# Substitutions in a nanobody against an archaeal acyl-CoA thioesterase

The target was an acyl-CoA thioesterase from Candidatus Lokiarchaeota. Its modelled binding site lay mostly on β-strands, with contributions from loops and a helix, and mixed hydrophobic side chains with polar and charged ones.

Target sequence: MEIEREIELKLLNHTDTTKVKVRFNDTDAMGVVHFMNYLMYFDDGFVSFMNSVGSSKRVEQSIYEGYALGVKHVDITYENSAKFGDFVIVKTNLERIGKKSMTFYHQICRESDDEVLAVVKATRFVLNLKTNKLMEILGFFKQYLSKKLKI

Starting nanobody (VHH) sequence: QVQLVETGGGLVQPGGSLRLSCTASGFNFKYFGMNWVRQAPGKGLEWLSGIDHVNGRTSYADSVKGRFTISRDNAKNTLYLQMNSLQPDDTAVYFCARGRAYATTLGLEGMAYWGQGTQVTVSS

All structures and effects were computed, and none was confirmed by experiment. Residues are numbered sequentially along each chain, not by an antibody scheme. Every substitution was in the nanobody, and each mutant was compared with the baseline, the best design up to that point.

## 1. Mutant A101S

The substitution A101S was predicted to be deleterious. Ala101, in CDR3, lay against target Cys109 and Asp114 and formed backbone hydrogen bonds to target Lys91, Gln107 and Asp114. With serine, the complex could not be modelled reliably, suggesting that this snug position accommodated even an added hydroxyl poorly.

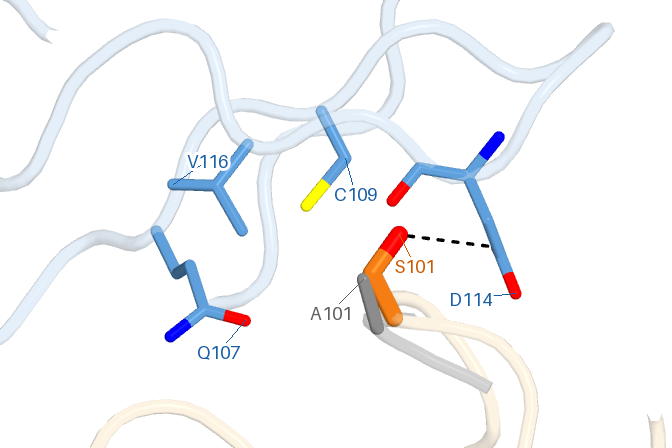
A101S, with the old side chain in gray, the new one in orange and target Gln107, Cys109, Asp114 and Val116 in blue. In every panel, a dashed line is a polar contact in that particular model; the description keeps to bonds found in a majority of the models.

## 2. Mutant A101E

A101E ranked worse than the starting design and gave no dependable binding geometry. Glutamate probably crowded the space that alanine had filled, while bringing a negative charge close to target Asp114.

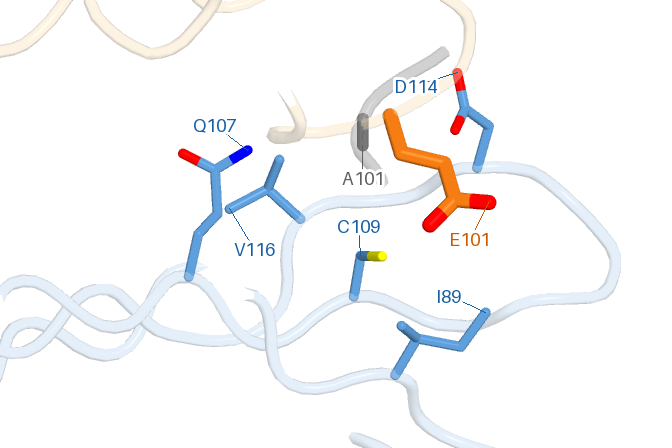
A101E laid onto the baseline pose, near target Ile89, Gln107, Cys109, Asp114 and Val116.

## 3. Mutant Y31I

With Y31I, predicted affinity was lower. Tyr31, in CDR1, hydrogen-bonded to target Glu79, rested against that residue and target Val116 and Val119, and made a backbone hydrogen bond to target Gln107. Isoleucine kept hydrophobic character but lacked the ring and hydroxyl, which may explain why the mutant's placement was uncertain.

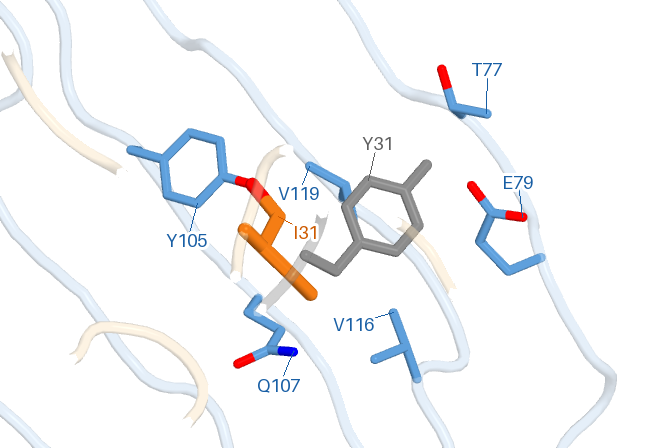
Y31I near target Glu79, Gln107, Val116 and Val119.

## 4. Mutant G33N/R57F

G33N/R57F made the modelled interaction far stronger. In CDR2, Arg57 had hydrogen-bonded to target Asn13, whereas Phe57 lay against both Leu12 and Asn13 of the target helix, plausibly giving the leucine a hydrophobic partner. In CDR1, Gly33 had made no consistent contact, and Asn33 only grazed target Lys91.

Elsewhere, nanobody His53 gained a hydrogen bond to target Lys91 as nanobody Ala101 lost its own, and nanobody Asn55 gained bonds to the target backbone at Leu12 and Leu94. Neither substitution was tested alone, so the credit could not be divided. Both entered the new baseline.

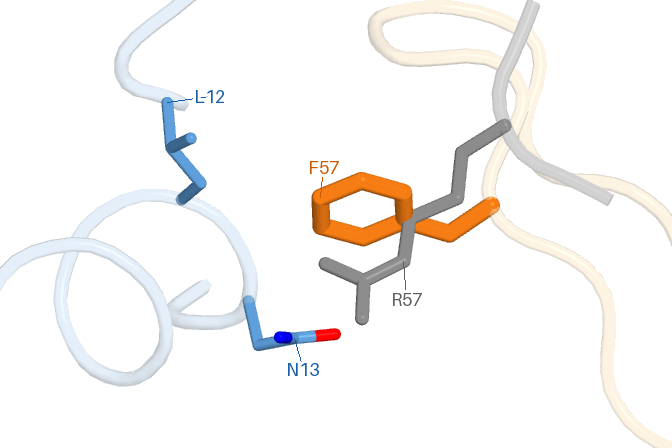
R57F beside target Leu12 and Asn13.

## 5. Mutant A101N

The predicted effect of A101N was strongly negative. In the new baseline, Ala101 still touched target Cys109 and bonded through its backbone to target Gln107 and Asp114. Asparagine yielded no reliable complex, perhaps because its larger, polar side chain prevented that close approach.

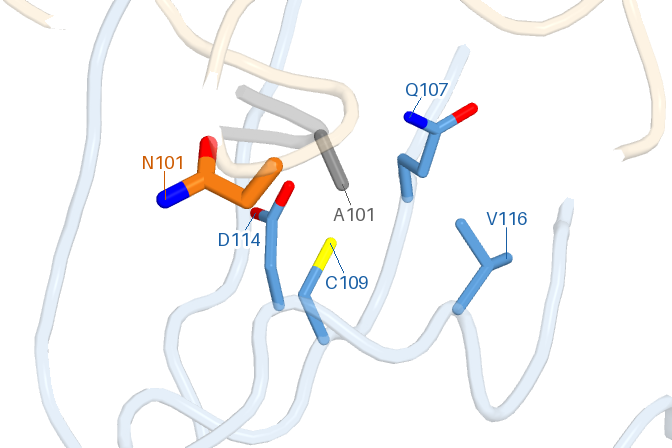
A101N laid onto the baseline pose, near target Gln107, Cys109, Asp114 and Val116.

## 6. Mutant R100Y

R100Y ranked far worse. Arg100, in CDR3, had rested against target Asp114, and with tyrosine the binding mode became uncertain. Although this arginine made no modelled salt bridge, its flexible, positively charged side chain probably suited the acidic neighbour better than a neutral ring did.

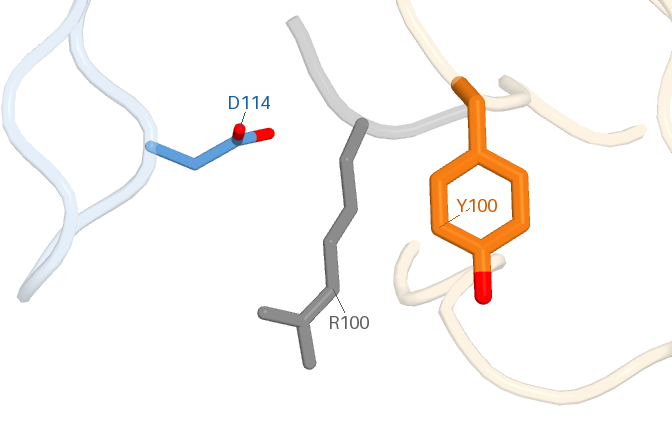
R100Y laid onto the baseline pose, beside target Asp114.

## 7. Mutant Y102G

Y102G lowered predicted affinity sharply. Tyr102, in CDR3, had covered target Ile89 and Cys109, and the glycine mutant could not be placed with confidence. Removing the ring presumably exposed this hydrophobic patch and may also have loosened the loop.

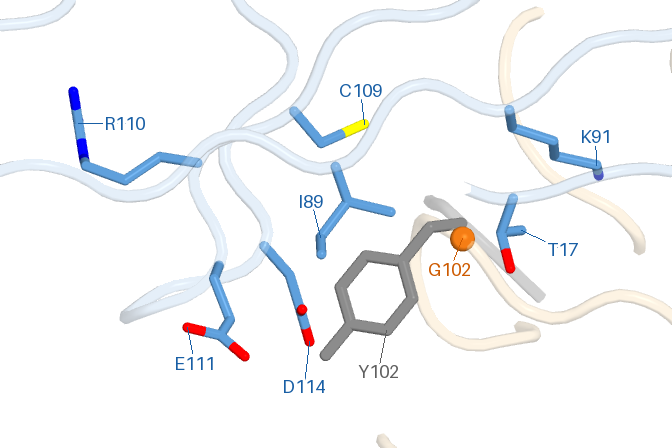
Y102G amid target residues including Ile89, Lys91, Cys109 and Glu111.

## 8. Mutant V54S/F57Y

The modelled interaction became much weaker with V54S/F57Y. Val54, in CDR2, had contacted target Asn93, Glu95 and Tyr105. Serine kept the Tyr105 contact and hydrogen-bonded to Asn93, but no longer reached Glu95. Nanobody Tyr57 lost the contact with target Leu12 and only brushed Asn13, while nanobody Asn55 lost its bonds to the target backbone. The new hydrogen bond evidently did not offset these losses, though neither substitution could be blamed alone.

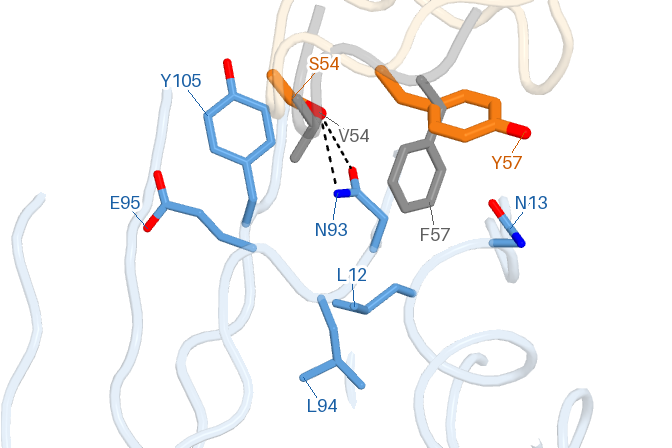
V54S/F57Y near target Leu12, Asn13, Asn93, Leu94, Glu95 and Tyr105.

## 9. Mutant Y31L/F57T

Y31L/F57T was predicted to be deleterious. Leu31 preserved the contacts with target Val116 and Val119 and the backbone bond to Gln107, but lost hold of Glu79. Thr57 only skimmed target Asn13, where phenylalanine had covered both it and Leu12, and nanobody Asn55 lost its bond to target Leu94. The loss of either aromatic side chain could have contributed.

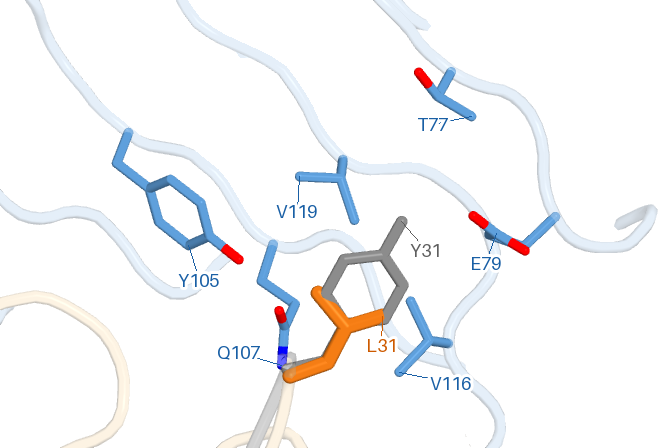
Y31L near target Glu79, Gln107, Val116 and Val119.

## 10. Mutant A101P

A101P ranked far worse than the baseline, with no trustworthy model of the complex. Proline lacks an amide hydrogen and constrains the main chain, so it probably disrupted the backbone hydrogen bonding between alanine and target Gln107 and Asp114.

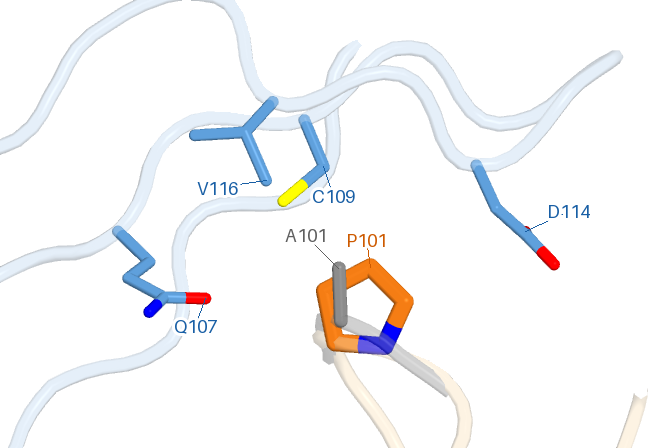
A101P near target Gln107, Cys109, Asp114 and Val116.

## 11. Mutant Y31D

Predicted affinity was much lower for Y31D, and the nanobody's position was poorly defined. Aspartate was probably too short and polar to replace the ring over target Val116 and Val119, and it may have repelled target Glu79.

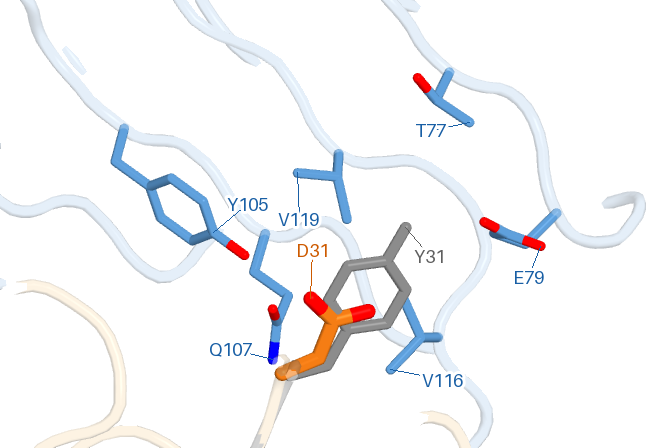
Y31D laid onto the baseline pose, near target Glu79, Gln107, Val116 and Val119.

## 12. Mutant R98N

R98N had a large negative predicted effect. Arg98, in CDR3, had formed a salt bridge with target Asp114, which a short, neutral asparagine could not reproduce. No dependable complex emerged, consistent with this charge pair anchoring the loop.

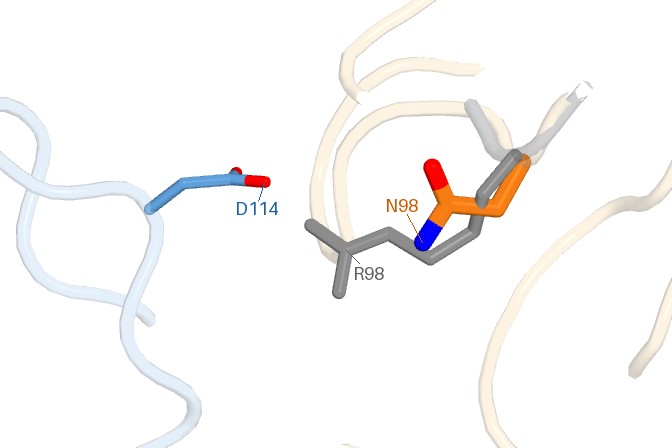
R98N laid onto the baseline pose, with target Asp114.

## 13. Mutant Y31S/A101Q

Y31S/A101Q was predicted to be highly deleterious and left the binding geometry unresolved. Serine removed the ring that had met target Glu79, Val116 and Val119, while glutamine added bulk where alanine had fitted beside target Cys109. Both positions had been sensitive to other single substitutions, so either change might have sufficed.

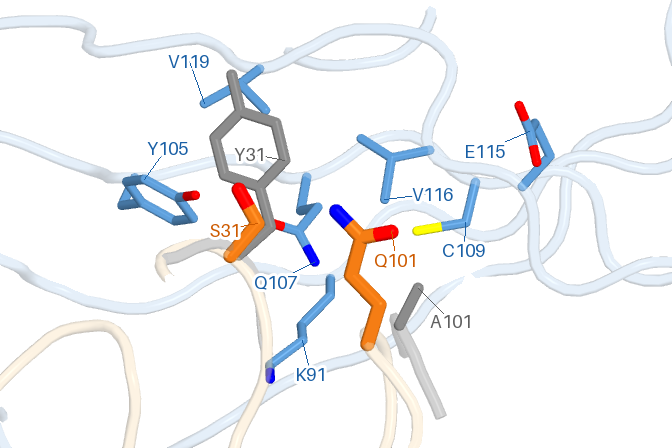
Y31S/A101Q laid onto the baseline pose, near target Gln107, Cys109, Val116 and Val119.

## 14. Mutant N55R/R100K

N55R/R100K was predicted to be roughly neutral. In CDR2, Asn55 had bonded to the target backbone at Leu12 and Leu94. Arg55 instead lay against target Leu12 and Glu95 and bonded to the latter's backbone. Lys100 retained arginine's positive charge and its contact with target Asp114. Comparable interactions seemed to have replaced the old ones, and neither substitution was carried forward.

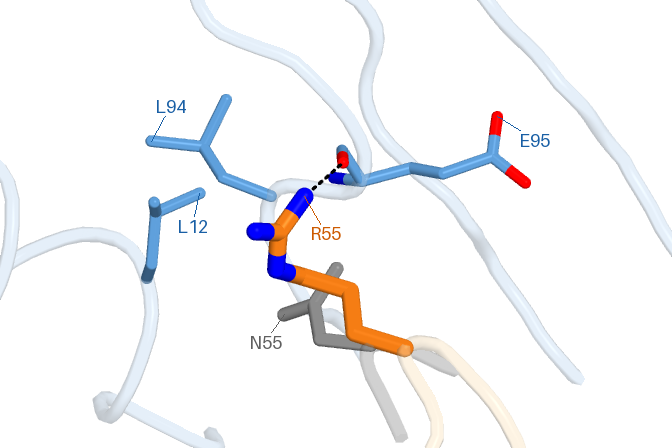
N55R near target Leu12, Leu94 and Glu95.

## 15. Mutant G99S

G99S ranked better and joined the baseline. Both glycine and serine at this CDR3 position made only marginal contact with target Asp114, so the contacts did not explain the gain. Serine may have restrained the loop between nanobody Arg98 and Arg100.

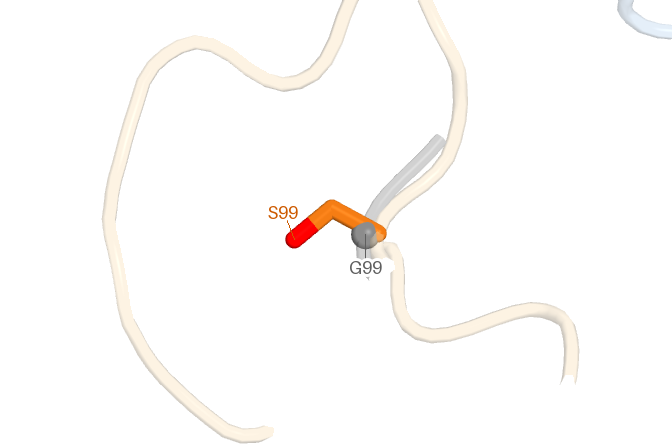
G99S, with no target residue close enough to be drawn.

## 16. Mutant M111I

M111I was predicted to be beneficial and was also retained. Neither methionine nor isoleucine at this CDR3 position touched the target consistently. Any cause was presumably indirect, such as the β-branched side chain steadying the base of the loop.

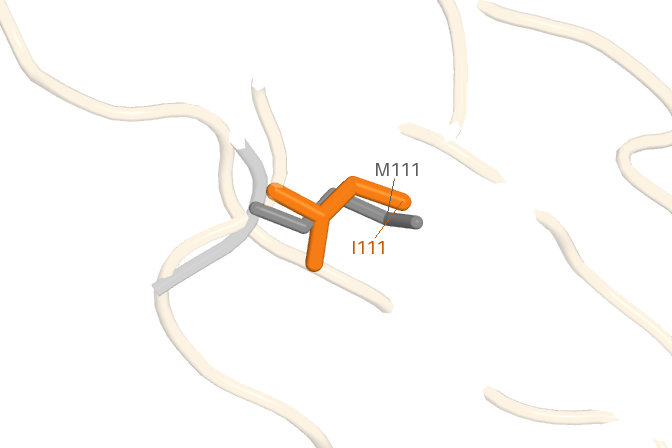
M111I, with no target residue near enough to be shown.

## The best-ranked design and the target's preferences

The best design carried G33N/R57F/G99S/M111I. It ranked far better than the starting nanobody, and its interface was predicted with confidence.

Final sequence: QVQLVETGGGLVQPGGSLRLSCTASGFNFKYFNMNWVRQAPGKGLEWLSGIDHVNGFTSYADSVKGRFTISRDNAKNTLYLQMNSLQPDDTAVYFCARSRAYATTLGLEGIAYWGQGTQVTVSS

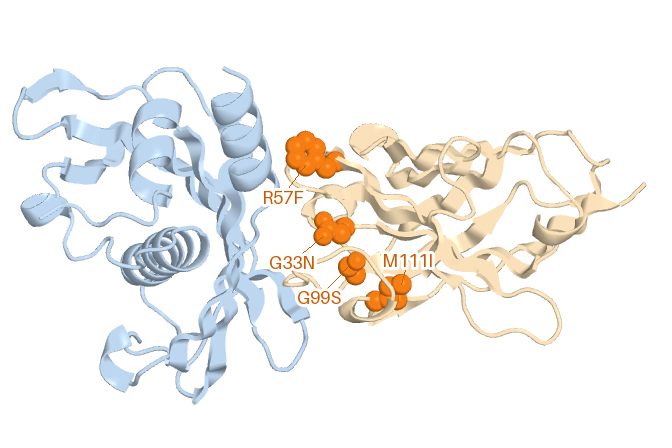
The final complex, with the target in pale blue, the nanobody in pale orange and the side chains that differ from the start as orange spheres.

The predictions favored a CDR3 fitted closely to the target strands: Arg98 paired with target Asp114, a positive side chain at position 100, a small alanine at 101 with its backbone available for hydrogen bonding, and Tyr102 over target Ile89 and Cys109. Nanobody Ser99 and Ile111 were preferred despite little or no direct contact.

In CDR1, the models favored Tyr31, which served both the acidic Glu79 and the nearby valines of the target. In CDR2, they favored nonpolar Val54 against target Tyr105, a residue at 55 able to bond to the target backbone, and Phe57, introduced together with Asn33, against target Leu12.

The changes to avoid, according to these predictions, were larger side chains or proline at nanobody position 101, loss of positive charge at 98 or 100, loss of the ring at 31 or 102, and more polar replacements at 54 and 57 together.